How do you grip a surface that is oily in one place and charged right next door? This site, on an RNase H type-1 domain-containing protein from an unclassified member of candidate division Zixibacteria, mixes phenylalanines with acidic side chains across strands, helices and loops. A binder has to cover the greasy parts without leaving polar groups stranded, away from water and without a partner.

The target sequence: MECFFGSYERDGLGVDSKKMLVCFSIPKAGIAFKAPFDGEKMHTEYASLLTLLEFIELNQKLFKGKDLKIFGDNMELVKQINITRTCRYEFSELLKKALDYKQKYNFSLGWIPSDRNPSTTQLFD

The starting binder, a nanobody of 118 residues: QVQLVETGGGLVQPGGSLKLSCAASGSDSIIIGMGWYRQAPGKQRELVATMLRRGVSHSEDSVKGRFTISRDNAKNTVYLQMNSLKPEDTAVYYCNASGVGRYSQEYWGQGTQVTVSS

Every structure and every effect on binding here comes from a computer model, and none has been measured. Residues are numbered sequentially along each chain, with no antibody numbering scheme. The nanobody meets the target through its three binding loops, CDR1, CDR2 and CDR3, and some of its framework. In each round, a script mutates the best design so far.

Round 1 makes Tyr103→Arg in the binder's CDR3, where the tyrosine has no steady contact with the target. Predicted binding is on par with the starting design, which stays in place. The arginine only grazes the target's Ala32, so its charge probably has little to act on.

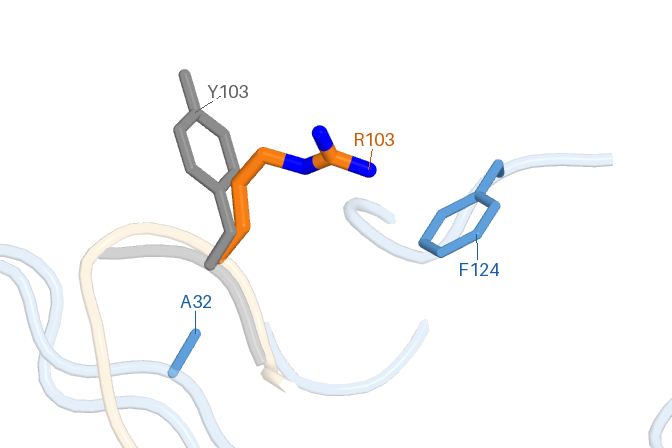
Tyr103→Arg near the target's Ala32 and Phe124, with the old side chain gray, the new one orange and target residues blue. In every panel, a dashed line is a polar contact in that particular model; a bond that most other predictions lack is treated as absent in the text.

Round 2 pairs Ser57→Ala in CDR2 with Ser98→Lys in CDR3. Ser57 brushes the target's Phe37 and His43, while Ser98 rests against its Phe33 and Ala35. Together they severely compromise predicted affinity and are dropped. The model cannot place the binder reliably. A long, charged lysine may suit that nonpolar spot poorly, but the two effects cannot be separated.

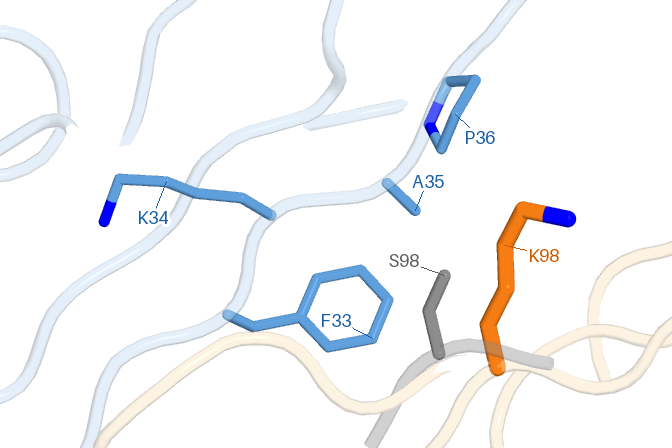
Ser98→Lys beside the target's Phe33, Lys34, Ala35 and Pro36.

Round 3 tries Ile30→Val in CDR1, shortening a side chain that just reaches the target's Phe55 and Asn59. Computationally, this binder performs comparably to the starting design, which is retained. Valine makes no steady contact, but there was apparently little to lose.

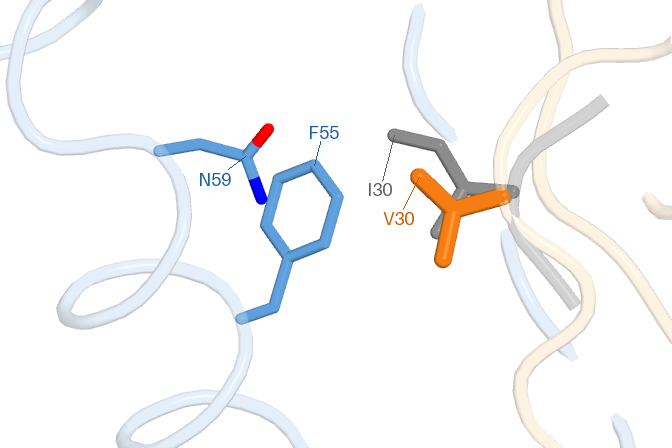
Ile30→Val near the target's Phe55 and Asn59.

Round 4 combines Arg54→His in CDR2 with Gly99→Tyr in CDR3. The arginine lightly touches the target's Glu54 and Lys97, and the glycine its Ala32 and Phe33. Predicted affinity stands above that of the starting design, and both mutations are carried forward. The histidine settles against the target's helix at Leu50, Thr51 and Glu54, hydrogen bonding to Thr51 and to the backbone of Ala47 and Thr51. The tyrosine only skims the target's Phe33. That makes the compact, polar histidine ring the likelier contributor, though this round cannot establish it.

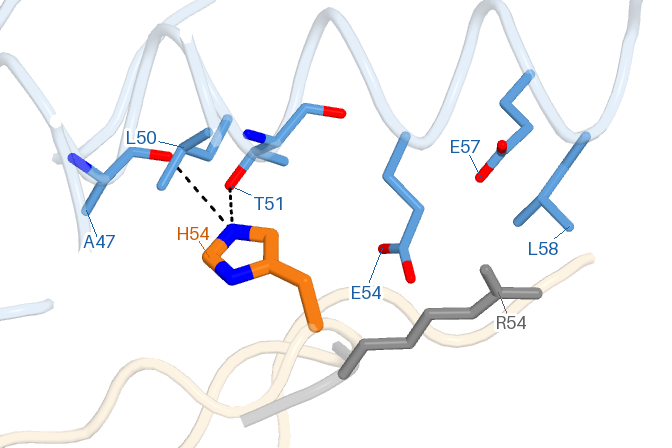
Arg54→His with the target's Ala47, Leu50, Thr51, Glu54, Glu57 and Leu58.

Round 5 brings Arg53→Asn in CDR2 and Ser104→Arg in CDR3. Arg53 lies along the target's Glu54 and Leu58, forming a salt bridge with the glutamate. Ser104 sits against the target's Phe33 and Lys34 and hydrogen bonds to the lysine's backbone. The model suggests a far less potent binder, and the pair is discarded. No dependable pose emerges. Removing the bridging charge could be responsible, as could crowding a large cation beside the target's lysine.

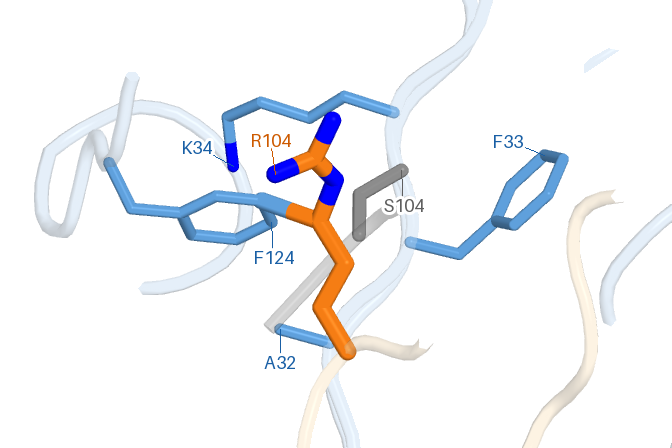
Ser104→Arg with the target's Ala32, Phe33, Lys34 and Phe124.

Round 6 makes Arg53→Tyr alone, replacing the binder's link to the target's Glu54 and Leu58. Afterward, predicted affinity is much lower, so arginine stays. Tyrosine still reaches Leu58, but the salt bridge goes, and the binder's neighboring His54 loses its hydrogen bonds to the target's Thr51. The arginine probably both pairs with the acid and steadies this stretch of CDR2.

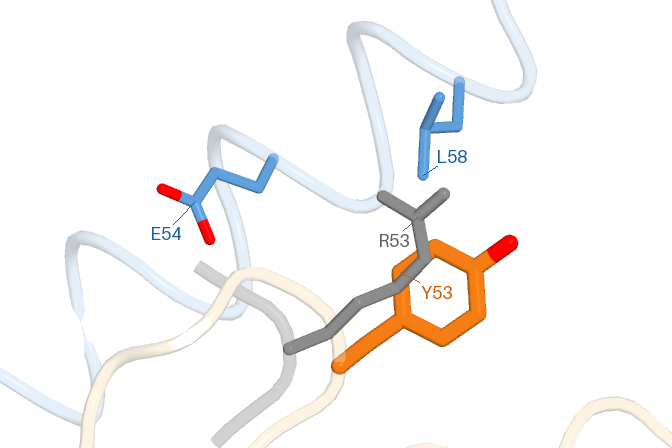
Arg53→Tyr beside the target's Glu54 and Leu58.

Round 7 tests Ile30→Asn and Ser98→Ile. In the best design so far, Ile30 leans on the target's Leu58 and Ser98 on its Phe33. Predicted binding is far worse, and neither mutation is kept. With no trustworthy pose to inspect, the cause is open: asparagine gives up a greasy contact, while branched isoleucine may be awkward where serine fits.

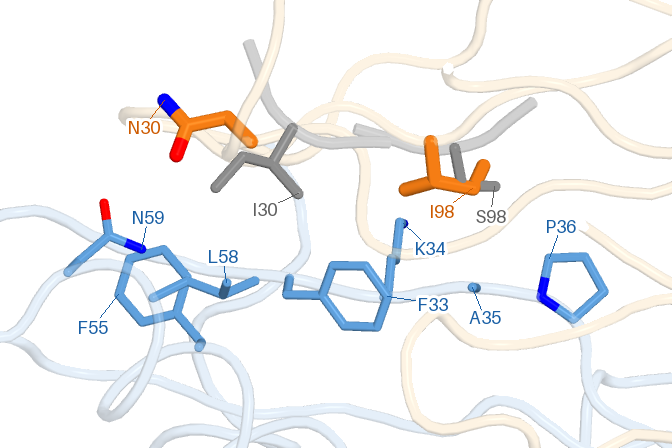
Ser98→Ile and Ile30→Asn with the target's Phe33 through Pro36, Phe55, Leu58 and Asn59.

Round 8 applies His54→Arg and leaves the binder's Tyr99 in place. The histidine is the residue hydrogen bonded to the target's Ala47 and Thr51. On its own, this reversal badly compromises predicted affinity, so histidine remains. The arginine makes only glancing contact with the target's Lys97, and the bonds to the helix vanish. This isolates the value of the histidine and supports it as the source of the gain in round 4.

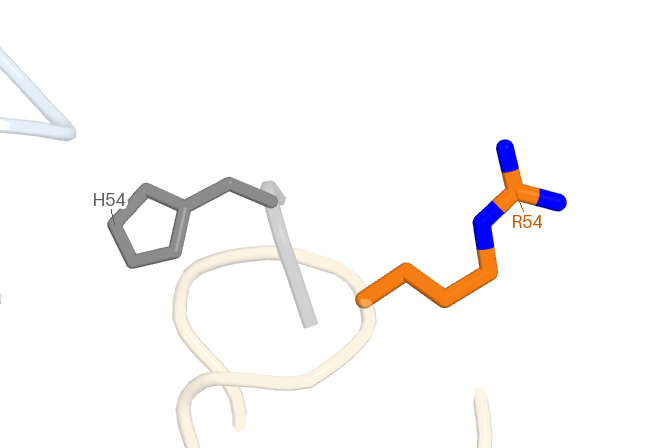
His54→Arg, with the old binder laid onto the new pose and no target residues drawn.

Round 9 joins Ser98→Asn to Tyr103→Arg. The serine contacts the target's Phe33, and the tyrosine has no steady partner. Computationally, the pair compares favorably with the best design so far, and both are adopted. Asn98 reaches the target's Ala35 as well as Phe33, the binder's Ile32 picks up the target's Thr51, and Arg103 finds no lasting contact. Since Tyr103→Arg was neutral in an earlier background, a snugger fit by the modestly sized asparagine is the more plausible explanation.

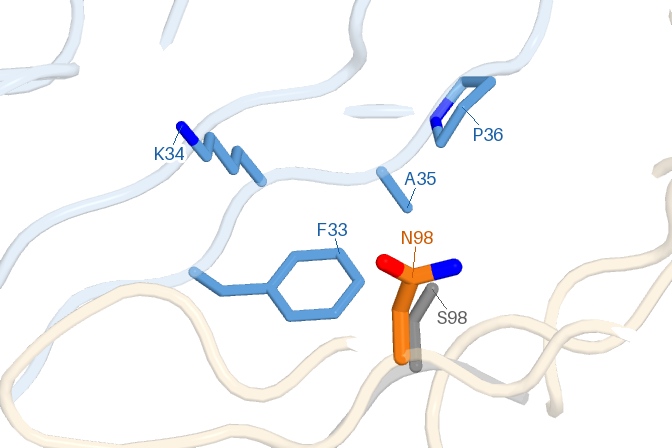
Ser98→Asn beside the target's Phe33, Lys34, Ala35 and Pro36.

Round 10 makes Ile30→Val and Arg53→Thr. Both original residues contact the target's Leu58, and the arginine also bridges to its Glu54. Predicted affinity falls far below that of the best design so far, which is unchanged. Threonine hydrogen bonds to Glu54, but neither shorter side chain reaches Leu58. A neutral hydrogen bond may be a poor substitute for the salt bridge, although valine could share the blame.

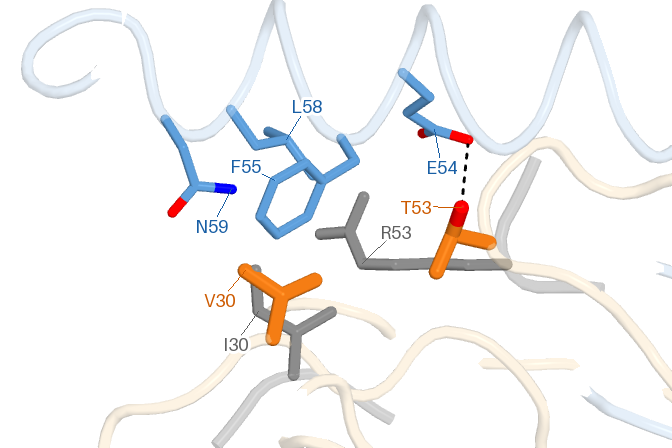
Arg53→Thr and Ile30→Val with the target's Glu54, Phe55, Leu58 and Asn59.

Round 11 tries Ile32→Leu in CDR1, where the isoleucine nestles among the target's Phe24, Phe33 and Thr51. The model suggests this makes the binder more potent, and leucine is carried forward. It touches the same residues, while the binder's Thr50 regains a hydrogen bond to the backbone of the target's Pro36 that was lost in round 4. Moving the side chain's branch point outward may let the binder seat better, but the local contacts alone do not explain the gain.

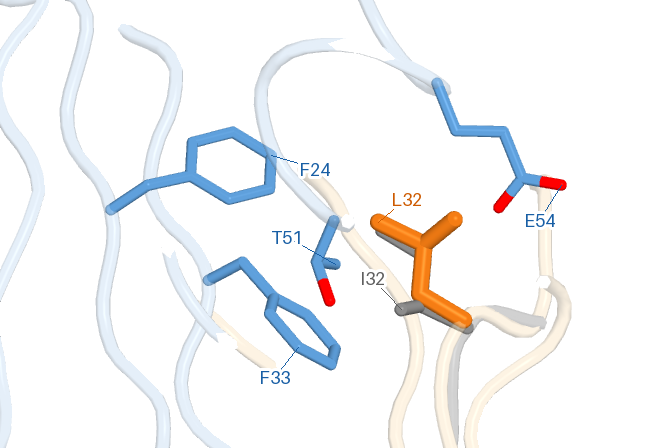
Ile32→Leu among the target's Phe24, Phe33, Thr51 and Glu54.

Round 12 combines Val56→Asn in CDR2 with Glu106→Tyr in CDR3. The valine lies against the target's Phe37 and His43, and the glutamate grazes its Pro36. After these mutations, predicted affinity is much lower, and both are rejected. Asparagine keeps Phe37 and hydrogen bonds to His43, while tyrosine finds no steady partner. Elsewhere, the binder's Thr50 slips off the target's Phe37 and its Val100 off the target's Phe24. The new bond may not repay that lost nonpolar contact.

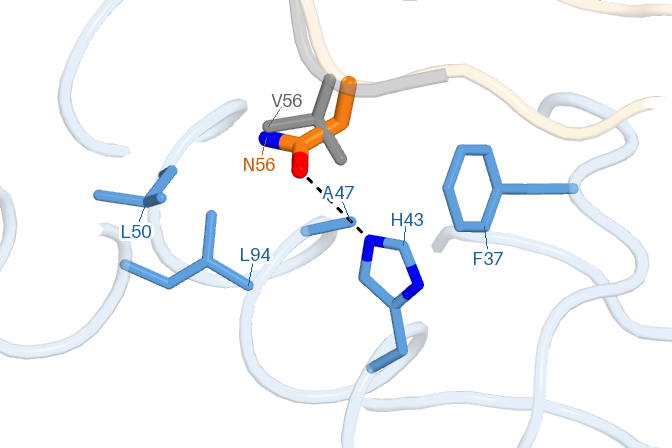
Val56→Asn with the target's Phe37, His43, Ala47, Leu50 and Leu94.

Round 13 makes Leu32→Ile and Arg53→Ser, altering the binder's contacts with the target's Phe24, Phe33 and Thr51 and with its Glu54 and Leu58. Binding is predicted to be far worse, so the pair is set aside. Isoleucine misses Thr51, and serine offers just a hydrogen bond to Glu54. Both probably cost something, since each removes a residue favored in a single-mutation comparison.

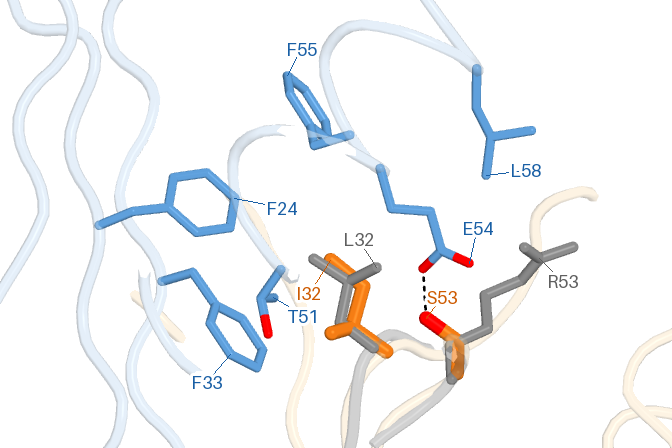
Leu32→Ile and Arg53→Ser with the target's Phe24, Phe33, Thr51, Glu54, Phe55 and Leu58.

Round 14 enlarges two CDR3 residues with Val100→Leu and Ser104→Thr. The valine fits among the target's Phe24, Phe33 and Phe55, and the serine contacts its Phe33 and Lys34. Introduced together, they sharply reduce predicted affinity and are not kept. Leucine loses Phe24, threonine loses Phe33, and the binder's Gly101 gives up its backbone hydrogen bond to the target's Ala32. Extra bulk at either position may push the loop off the strand.

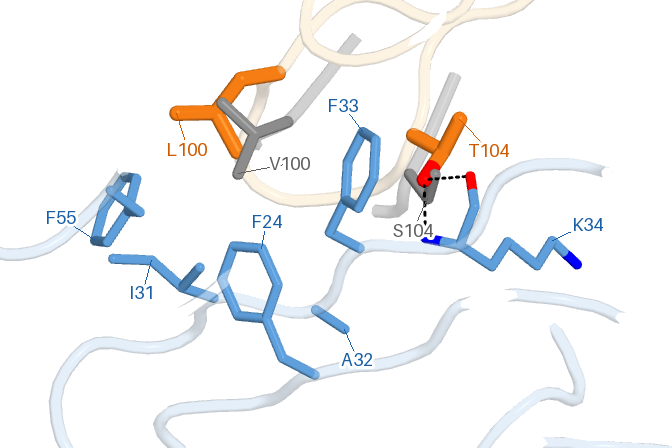
Val100→Leu and Ser104→Thr with the target's Phe24, Ile31, Ala32, Phe33, Lys34 and Phe55.

Round 15 pairs His54→Arg with Ser104→Gly. The histidine hydrogen bonds to the target's Ala47 and Thr51, and the serine to its Lys34 backbone. Computationally, this binder compares very unfavorably with the best design so far and is dropped. Arginine now forms salt bridges with the target's Glu54 and Glu57, but the original hydrogen bonds are gone at both positions. Exposed charge pairs, which compete with water, apparently cannot make up the difference.

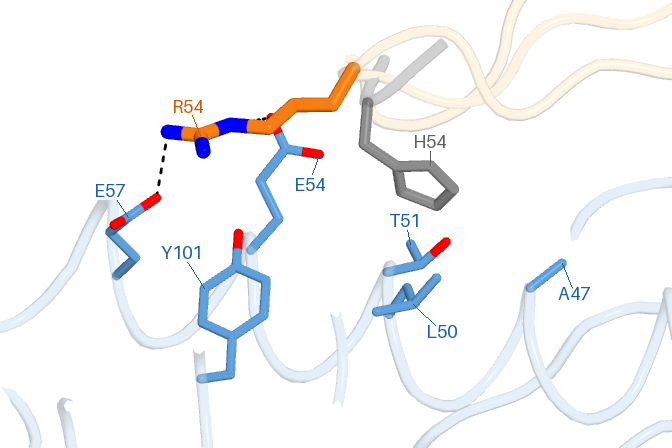
His54→Arg with the target's Ala47, Leu50, Thr51, Glu54, Glu57 and Tyr101.

Round 16 tests Arg53→Tyr with Gly101→Ala. The arginine pairs with the target's Glu54, and the glycine bonds backbone to backbone with its Ala32. Predicted affinity stands far below that of the best design so far, so neither survives. Tyrosine touches the target's Glu54 and Leu58 without a salt bridge, and alanine loses the backbone bond. Tyrosine alone was already very costly, which leaves alanine's share uncertain.

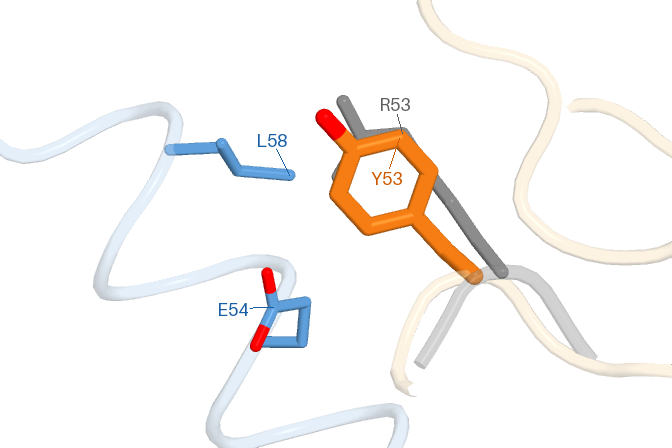
Arg53→Tyr next to the target's Glu54 and Leu58.

Round 17 makes Tyr99→Val, at a CDR3 position that only skims the target's Phe33. The model suggests an about equally potent binder, and tyrosine stays. Valine makes the same faint contact, and a new touch between the binder's Arg103 and the target's Asp125 brings no clear benefit. The aromatic ring appears dispensable.

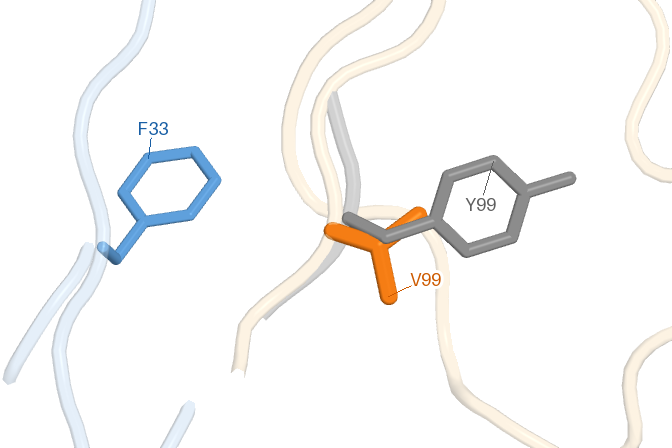
Tyr99→Val near the target's Phe33.

Round 18 combines Gly33→Leu in CDR1 with Arg102→Gly in CDR3. The glycine brushes the target's Phe33, and the arginine its Gly30 and Ala32. Afterward, predicted affinity is lower, and the pair is rejected. Leucine reaches the target's Ala35 and Phe37, and CDR3 gains backbone bonds to its Ala32 and a salt bridge to its Asp125. However, the binder's Thr50 loses its hold on the target's Pro36 and Phe37. Leucine may be displacing an existing contact, though neither mutation is tested alone.

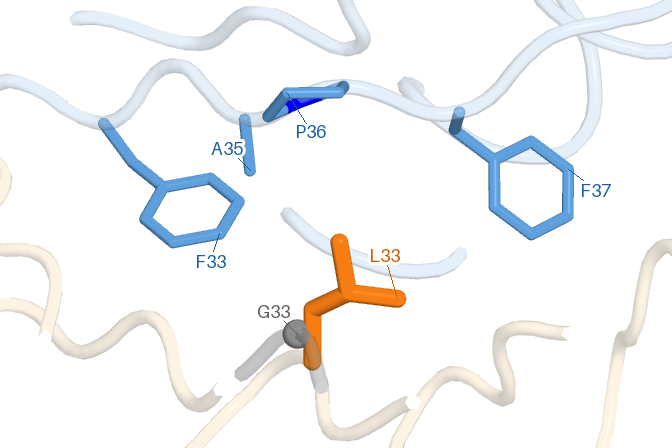
Gly33→Leu beside the target's Phe33, Ala35, Pro36 and Phe37.

The best design overall is the one from round 11, carrying Ile32→Leu, Arg54→His, Ser98→Asn, Gly99→Tyr and Tyr103→Arg. It is predicted to bind far better than the starting nanobody, with a confidently modelled interface.

Its sequence: QVQLVETGGGLVQPGGSLKLSCAASGSDSIILGMGWYRQAPGKQRELVATMLRHGVSHSEDSVKGRFTISRDNAKNTVYLQMNSLKPEDTAVYYCNANYVGRRSQEYWGQGTQVTVSS

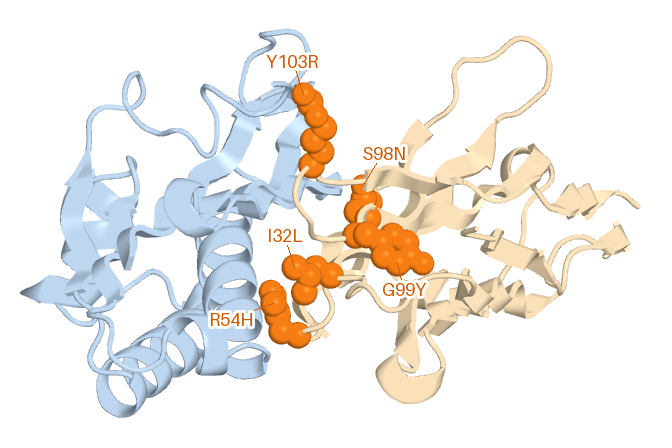
The final complex, with the target pale blue, the binder pale orange and side chains that differ from the start shown as orange spheres.

So what does this target want? Along its helix, the predictions favor arginine at binder position 53, long enough to reach the target's Leu58 while pairing with its Glu54, and histidine at binder position 54, hydrogen bonding to the target's Ala47 and Thr51. Every design that replaces either fares much worse in the model.

Over the target's Phe24, Phe33 and Phe55, the predictions favor well-fitted aliphatic side chains: leucine at binder position 32 and, less certainly, valine at 100. Along the target's strand from Ala32 to Ala35, they favor compact residues, namely the binder's Asn98, Gly101 and Ser104, though that evidence comes from paired mutations. The binder's Thr50, Leu52, Val56 and His58 complete the modelled interface around the target's Phe37, while its positions 99 and 103 seem tolerant.

The predictions argue against stripping the charge from binder position 53, trading the histidine's hydrogen bonds for exposed salt bridges, and, more tentatively, crowding the strand with bulkier side chains. Here, a new contact is worth judging by what it displaces.